# Nanobody design against a putative glucan synthesis protein

The target is a putative glucan synthesis protein from Flavobacteriales.

Target sequence: MDKIIDKYLDEIITLDLNSRPIKIEPEMADKNADQYQEWNKWFPIKSTVTDKELQELEKEIGYKLPDSYKSFLKHKHFYEFYIAECSFCSHPVNTWRVELMKMIFNDYPSENLIETGRIPFASWSDWGLLCFDTTLKCENFEYPIVLWDHEVYDEFQLQYENFENMMIELAQEHEEQRG

Starting nanobody, numbered sequentially along the chain: QVQLVESGGGLVQPGGSLRLSCAASGFPEPFQRKGVMGWFRQAPGQGLEAVAAINFLFGTTYYADSVKGRFTISRDNSKNTLYLQMNSLRAEDTAVYYCAAKYSRGYFRSGNIDYWGQGTLVTVSS

Folding the sequences together gives this model.
Amino acid sequence: MDKIIDKYLDEIITLDLNSRPIKIEPEMADKNADQYQEWNKWFPIKSTVTDKELQELEKEIGYKLPDSYKSFLKHKHFYEFYIAECSFCSHPVNTWRVELMKMIFNDYPSENLIETGRIPFASWSDWGLLCFDTTLKCENFEYPIVLWDHEVYDEFQLQYENFENMMIELAQEHEEQRG
Amino acid sequence: QVQLVESGGGLVQPGGSLRLSCAASGFPEPFQRKGVMGWFRQAPGQGLEAVAAINFLFGTTYYADSVKGRFTISRDNSKNTLYLQMNSLRAEDTAVYYCAAKYSRGYFRSGNIDYWGQGTLVTVSS
């Protein structure tokens, strides 16, 4: 999984897609650049996420997270990261927990998602959400991943067996879109 | 200064057509490669509804079910102009239409929009 993350983060950097019109946290900023420009460049850094922080997060959301997803959160920090149709929740060094909590509880209708056992963690194709579905059978909290469409708020479509499988399939889908 | 300026609204009869334009200015070059633009509408007494969007990185287009097959979103590659071609218009399409932009990929909904236009009124009436 780490090799997949690094490959597609490096692609974002190589294609010069790593800029945003909002201030960059100092640890992720270009140290030689002035941050008062309209668009500022950011760079991924080694994740500072700890197991203690993840345990606190699990307590706050009321569900265990998959170990594969926790490994993802502990690998690299980034502002924007996507593979094929999947755009991951922003993961900045000092605000990653706030961003994920916003996605789970505030940014989308919680009565249709987290309150029914679906934990949103990414957007799909700018028009949907990917969620861990805690209501479906799995081993070791490696939940299946379902797609939720904002126009059909009570329907969830099974997309991936689990997070590790999703990452492998996203890499294949991304390479197929290249041709 | 980022600006979105809509035009092309007006009065049209049911079954008619209308083309909305959104002139975008002040966006740096990275936006041209990774931005998302689209249209929202708000009928009287209703909330904002996402109508259509186009993703610049992949060229992918999205449509609300209520407009699929009738509306076409497109972009002029040379002019930073977004279009919405609206065909087979119905009374329920009556709304103020807003051009909207996001600086990168992500779920296209009103709470996630970085830049808004001022809106243009479309009235579909006999």
């Amino acid at each position: 999984m780490d090799k997949i993350i690094d490959k597609y983060l490096d692609e974002i950097i190589t294609l010069d897609l790593n800029s945003r019109p909002i201030k960059i946290e100092p640890e992720m900023a270009d140290k030689n650049a002035d941050q008062y420009q309209e668009w500022n460049k950011w760079f991924p850094i080694k994740s500072t996420v700890t197991d203690k922080e993840l345990q606190e997060l699990e307590k706050e959301i009321g569900y265990k997270l998959p170990d594969s997803y926790k490994s993802f959160l502990k690998h690299k920090h980034f502002y924007e990261f996507y593979i094929a149709e999947c755009s991951f929740c922003s993961h900045p060094v000092n605000t990653w927990r706030v961003e994920l909590m916003k996605m789970i509880f505030n940014d989308y209708p919680s009565e249709n998602l987290i309150e029914t056992g679906r934990i949103p963690f990414a957007s799909w194709s700018d028009w949907g959400l990917l969620c861990f579905d805690t209501t479906l059978k799995c081993e070791n909290f490696e939940y299946p991943i379902v797609l939720w469409d904002h126009e059909v708020y009570d329907e969830f479509q099974l997309q991936y067996e689990n997070f590790e499988n999703m990452m492998i399939e996203l890499a294949q889908e991304h390479e197929e879109q290249r041709g | 200064q980022v600006q979105l300026v809509e035009s092309g609204g007006g009065l049209v009869q049911p079954g008619g057509s209308l083309r909305l334009s959104c002139a975008a200015s002040g966006f740096p070059e990275p936006f041209q490669r990774k931005g998302v633009m689209g249209w929202f509408r708000q009928a009287p007494g209703q909330g904002l509804e996402a109508v259509a969007a186009i993703n610049f990185l992949f060229g992918t287009t999205y449509y609300a079910d209520s407009v699929k097959g009738r509306f076409t979103i497109s972009r002029d590659n040379s002019k930073n102009t977004l279009y919405l071609q609206m065909n087979s218009l119905r009374a329920e399409d009556t709304a103020v239409y807003y051009c909207a932009a996001k600086y990168s990929r992500g779920y296209f909904r009103s709470g996630n929009i970085d830049y808004w236009g001022q809106g243009t009124l479309v009235t579909v009436s006999s």

Every structure here is predicted, and every outcome comes from comparing computed interfaces rather than from measurement.

## Variant 1

Q: What does Y115->T do in the binder's CDR3?

A: The ranking hardly moves, and the starting design remains the parent. Y115 only grazes target P21, so little is given up when threonine makes no stable contact. Elsewhere, binder R105 gains a salt bridge to target E85, while binder Y62 and N112 lose hydrogen bonds to the target's S125 backbone and Y108, respectively.

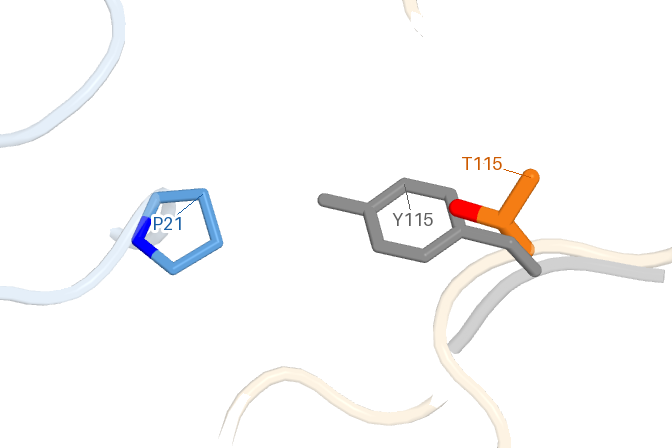
Y115->T near target P21, with the old side chain in gray, the new one in orange and the target in blue. In every panel, a dashed line is a polar contact in that particular model; the discussion ignores those that don't recur across predictions.

## Variant 2

Q: How does R33->Y + Y103->Q, spanning CDR1 and CDR3, fare?

A: It ranks far lower and is dropped. In the parent, R33 forms a salt bridge with target D16 and hydrogen-bonds to the backbone of L15 and D16. Y103 hydrogen-bonds to target R20 and lies against P21, I22, W39 and E80. The variant cannot be placed reliably; losing the charge, the ring at 103 or both could be responsible.

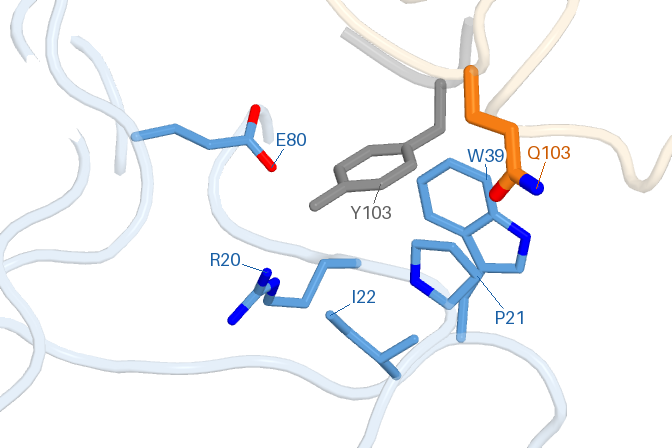
Y103->Q with target R20, P21, I22, W39 and E80.

## Variant 3

Q: What if CDR3 takes two methionines, Y107->M + R109->M?

A: The pair is predicted to stabilize the complex, and this variant becomes the parent. M107 keeps tyrosine's contacts with target Y108, W127, G128, W148 and H150, though not L129. M109 stays against target Y108 but gives up arginine's contacts with target D107. Binder Y62 and R105 also shed hydrogen bonds, to target D126 and S87 respectively. Flexible, nonpolar side chains may suit this aromatic patch, but neither edit can be credited alone.

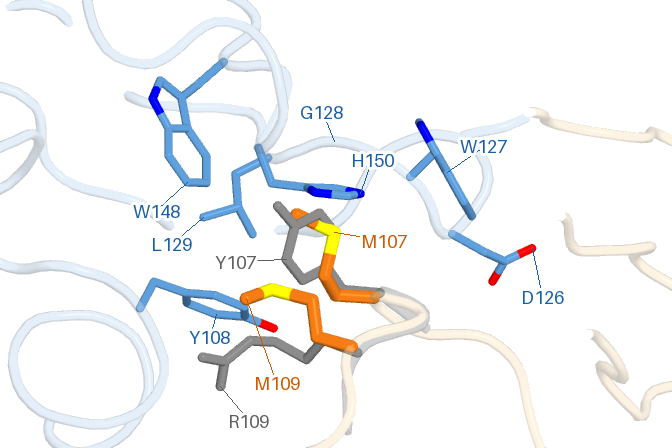
Y107->M + R109->M with target Y108, W127, W148 and H150.

## Variant 4

Q: What follows from adding a hydroxyl in CDR3 with F108->Y?

A: A large predicted loss follows, so phenylalanine stays. Binder F108 rests on target W127, and its backbone hydrogen-bonds to that of target D126. The hydroxyl may lack room or a polar partner, although the variant yields no dependable structure in which to check this.

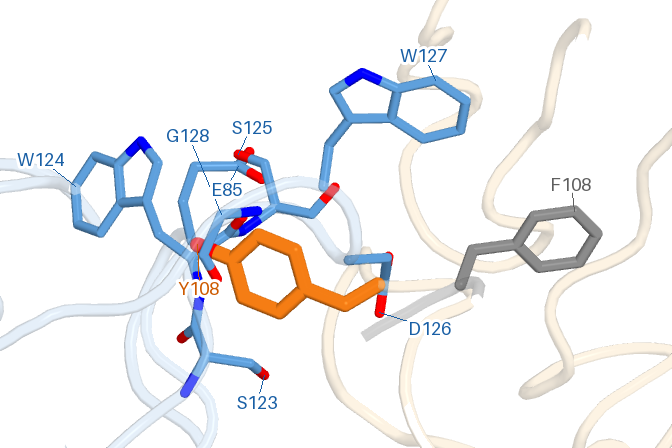
F108->Y overlaid on the parent's pose, near target S125, D126 and W127.

## Variant 5

Q: How does CDR2 respond to N55->Y?

A: The edit is expected to reduce affinity sharply and is discarded. The parent's N55 hydrogen-bonds to target D126, whereas the variant finds no convincing binding position. A bulky ring probably cannot reproduce the geometry of that short amide.

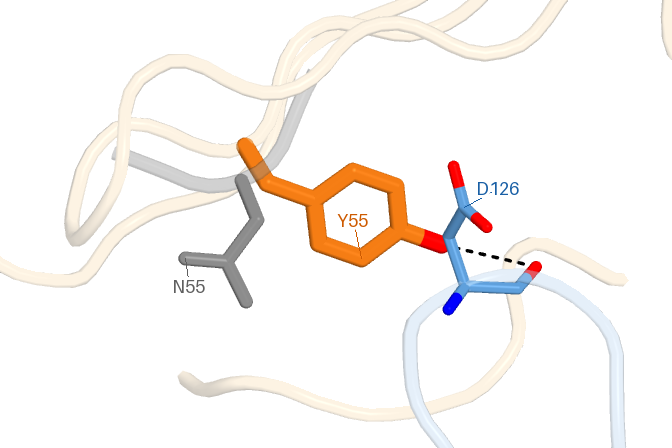
N55->Y beside target D126.

## Variant 6

Q: Where does the CDR3 pair Y103->G + M107->F rank?

A: It ranks lower, and the parent stands. Glycine loses tyrosine's contacts with target R20, P21 and I22 and only brushes W39. F107 keeps methionine's neighbors, adds target L129 and makes a backbone hydrogen bond to target S123. The missing side chain at 103 looks like the costlier change, but the edits are not separated.

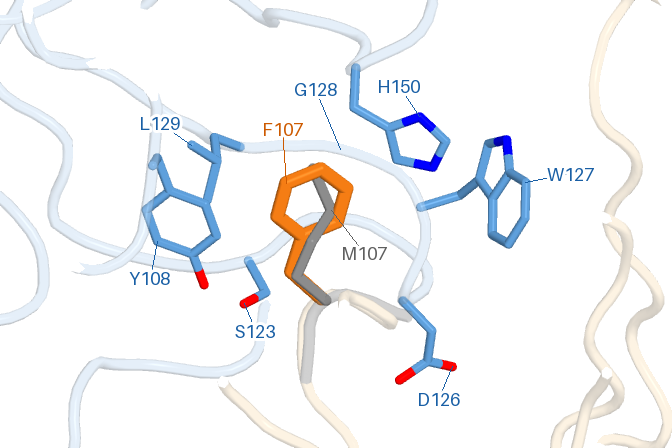
M107->F with target Y108, S123, W127, L129 and H150.

## Variant 7

Q: What comes of T60->R + N112->I, in CDR2 and CDR3?

A: Predicted stability is about the same, and neither edit is kept. T60 has no lasting contact in the parent, while R60 reaches target E85 to form a salt bridge. I112 trades asparagine's hydrogen bond to target Y108 for packing against target D107. The effects may cancel, or both may be small.

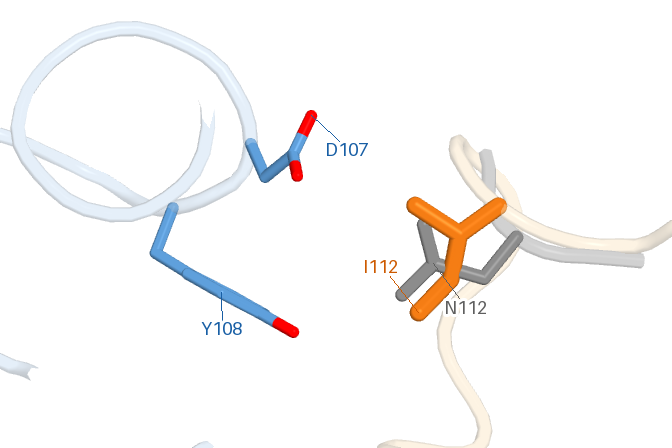
N112->I near target D107 and Y108.

## Variant 8

Q: What about Y62->A + F108->Y, again in CDR2 and CDR3?

A: This pair is predicted to destabilize the complex greatly and is set aside. No trustworthy arrangement emerges. In the parent, Y62 hydrogen-bonds to target S125, and both rings touch target W127. Since F108->Y alone already brings a large predicted loss, we learn little about alanine at 62.

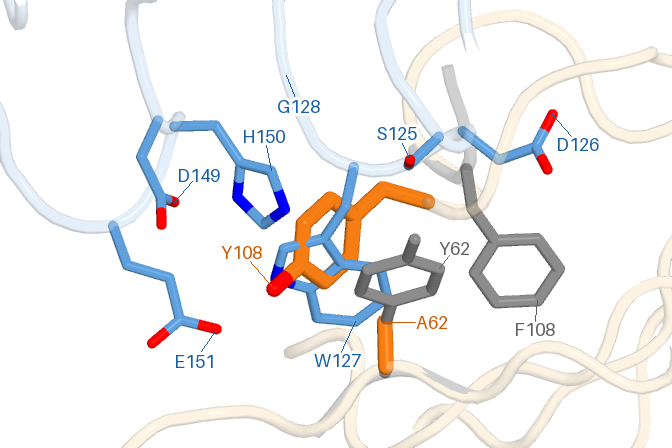
Y62->A + F108->Y overlaid on the parent's pose, near target S125, D126, W127 and E151.

## Variant 9

Q: What is the effect of V36->I in CDR1?

A: The variant ranks level with the parent, so valine remains. The longer isoleucine settles against target D126, which valine scarcely reaches, and binder R105 gains a salt bridge to the same aspartate. Extra contacts do not guarantee a predicted gain.

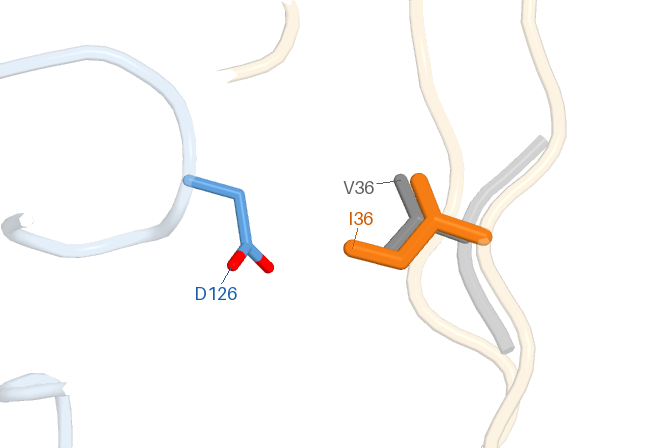
V36->I beside target D126.

## Variant 10

Q: Suppose CDR1 takes P30->R. What happens?

A: The result is a predicted loss, and proline is retained. Arginine preserves the contact with target W39 and adds a salt bridge to D16 and a hydrogen bond to S19. However, it approaches the positive target K41, and binder R33 loses its packing against target L17. Repulsion, or the loss of proline's rigidity, may outweigh the new bonds.

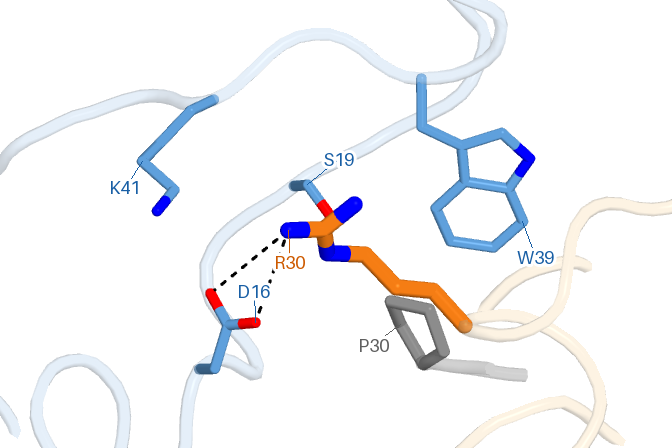
P30->R with target D16, S19, W39 and K41.

## Variant 11

Q: How does Y115->W in CDR3 compare with the parent?

A: It is expected to enhance affinity and is carried forward. Tryptophan lies against target P21, which tyrosine only skims. Aromatic faces pair well with proline rings, and the larger indole plausibly closes a gap. That would also explain why threonine makes no difference in variant 1: tyrosine has little contact to lose.

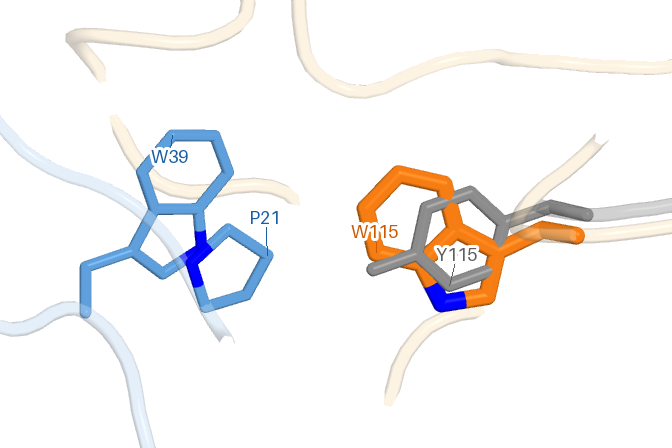
Y115->W with target P21 and W39.

## Variant 12

Q: What does Y103->T + F108->L do in CDR3?

A: It ranks far below the parent, which is kept. The edits remove one ring from target R20, P21, I22 and W39 and another from target W127. Smaller side chains may cover these surfaces poorly, but the modelled placement is too uncertain to tell, and either edit could be responsible.

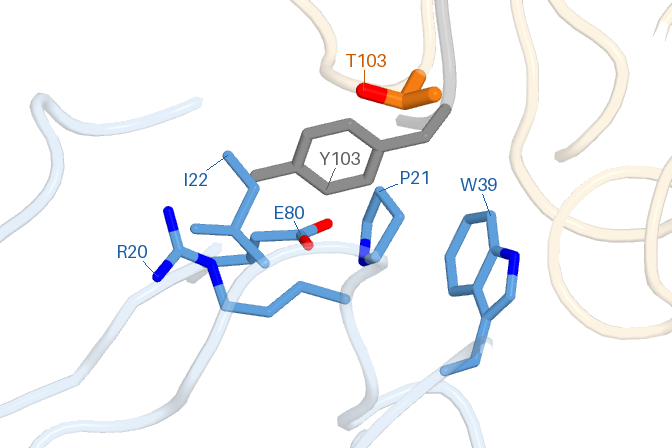
Y103->T with target R20, P21, I22, W39 and E80.

## Variant 13

Q: And Y103->A + M107->F, in the same loop?

A: Expected affinity is essentially unchanged, and the pair is not adopted. Alanine loses target R20 and I22 but still touches P21 and W39. F107 keeps methionine's contacts and again makes a backbone hydrogen bond to target S123. Other contacts shift, with binder L57 moving from target Y82 to L17. Alanine may preserve packing that glycine cannot, though variant 6 also differs in lacking W115.

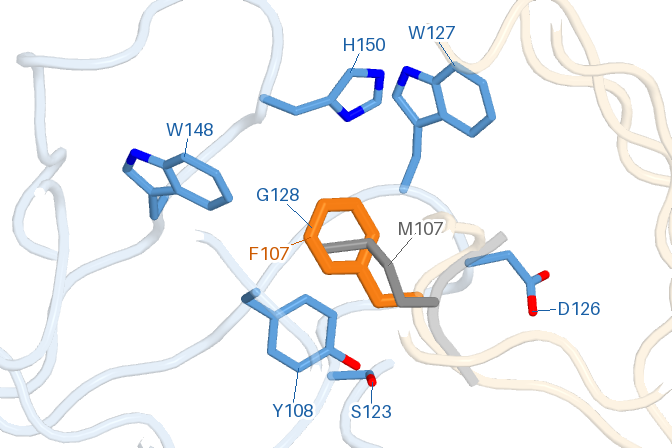
M107->F with target Y108, S123, W127, W148 and H150.

## Variant 14

Q: What happens with A53->E in CDR2?

A: The complex is predicted to be strongly destabilized, so alanine stays. Its methyl group sits against target W127 in the parent, while the variant has no well-defined binding mode. Glutamate probably crowds this spot and brings a negative charge near target D126.

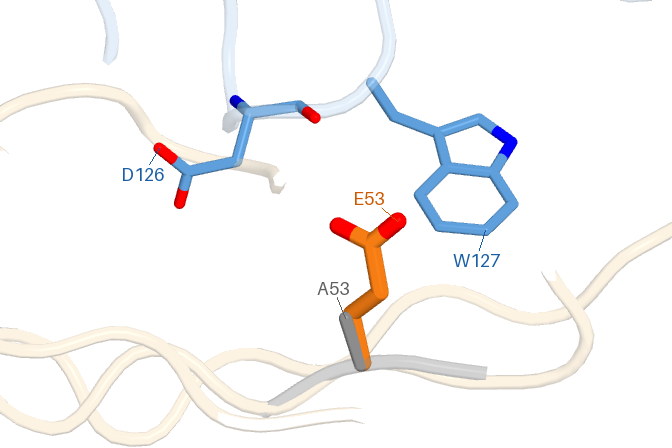
A53->E overlaid on the parent's pose, beside target D126 and W127.

## Variant 15

Q: Where does Y62->T, also in CDR2, leave the design?

A: It ranks higher and becomes the parent. Threonine keeps the contact with target W127 but gives up tyrosine's packing and hydrogen bond at target S125. Binder V36 and R33 gain packing against target D126 and D16, respectively, although framework E49 nears the like-charged target E151. A smaller side chain may let the binder seat better, but the contacts do not clearly explain the result.

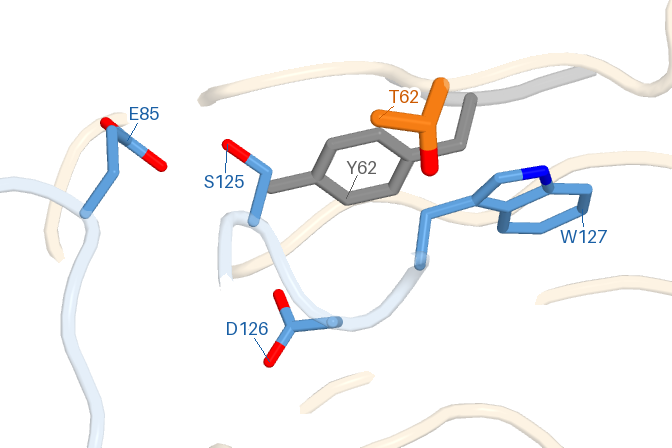
Y62->T with target E85, S125, D126 and W127.

## Variant 16

Q: What does R105->W bring to CDR3?

A: It is expected to reduce affinity and is not kept. Arginine lies along target Y82 and E85 and hydrogen-bonds to the backbone of A84 and E85. Tryptophan spreads over target I12, L17, E80 and Y82 and hydrogen-bonds to S87, but those backbone bonds vanish, and binder A53 loses its packing against target W127. Arginine's polar reach seems to matter more than broad coverage.

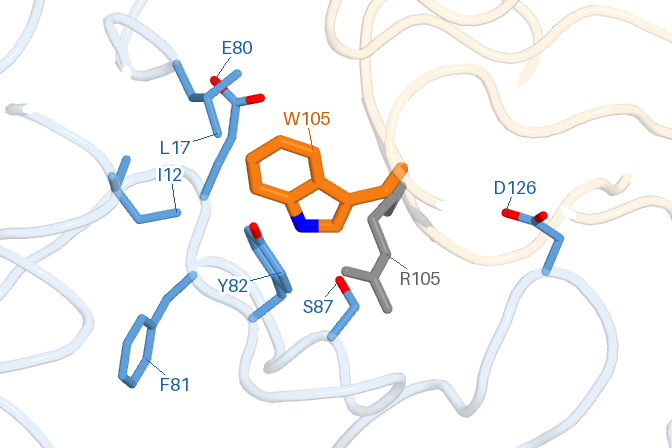
R105->W with target I12, L17, E80, Y82 and S87.

## The final design

Variant 15 is the best overall. It carries Y62->T + Y107->M + R109->M + Y115->W, ranks far higher than the start and has a confidently predicted interface.

Final sequence: QVQLVESGGGLVQPGGSLRLSCAASGFPEPFQRKGVMGWFRQAPGQGLEAVAAINFLFGTTTYADSVKGRFTISRDNSKNTLYLQMNSLRAEDTAVYYCAAKYSRGMFMSGNIDWWGQGTLVTVSS

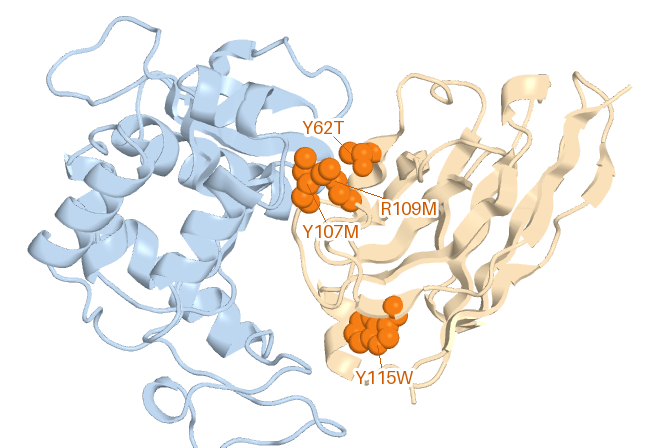
The final complex, with the target in pale blue, the binder in pale orange and the side chains that differ from the start as orange spheres.

## What this target wants from a binder

Around target D126 and W127, the predictions favor a close fit: phenylalanine at binder 108, small A53, short polar N55, and threonine over tyrosine at 62. On the adjoining aromatic patch of target Y108, W148 and H150, they favor binder M107 and M109 as a pair.

Near target P21 and W39, they favor a large ring at binder 115 and proline over arginine at 30. Tyrosine is the best-supported choice at 103, although alanine is tolerated alongside F107. Binder R105 supplies hydrogen bonds to the target backbone, while R33 and K34 pair with target D16 and E80; neither of those two is tested alone.

The predictions argue against tyrosine at binder 55 or 108, glutamate at 53 and tryptophan at 105, and against choosing an edit simply because it adds contacts.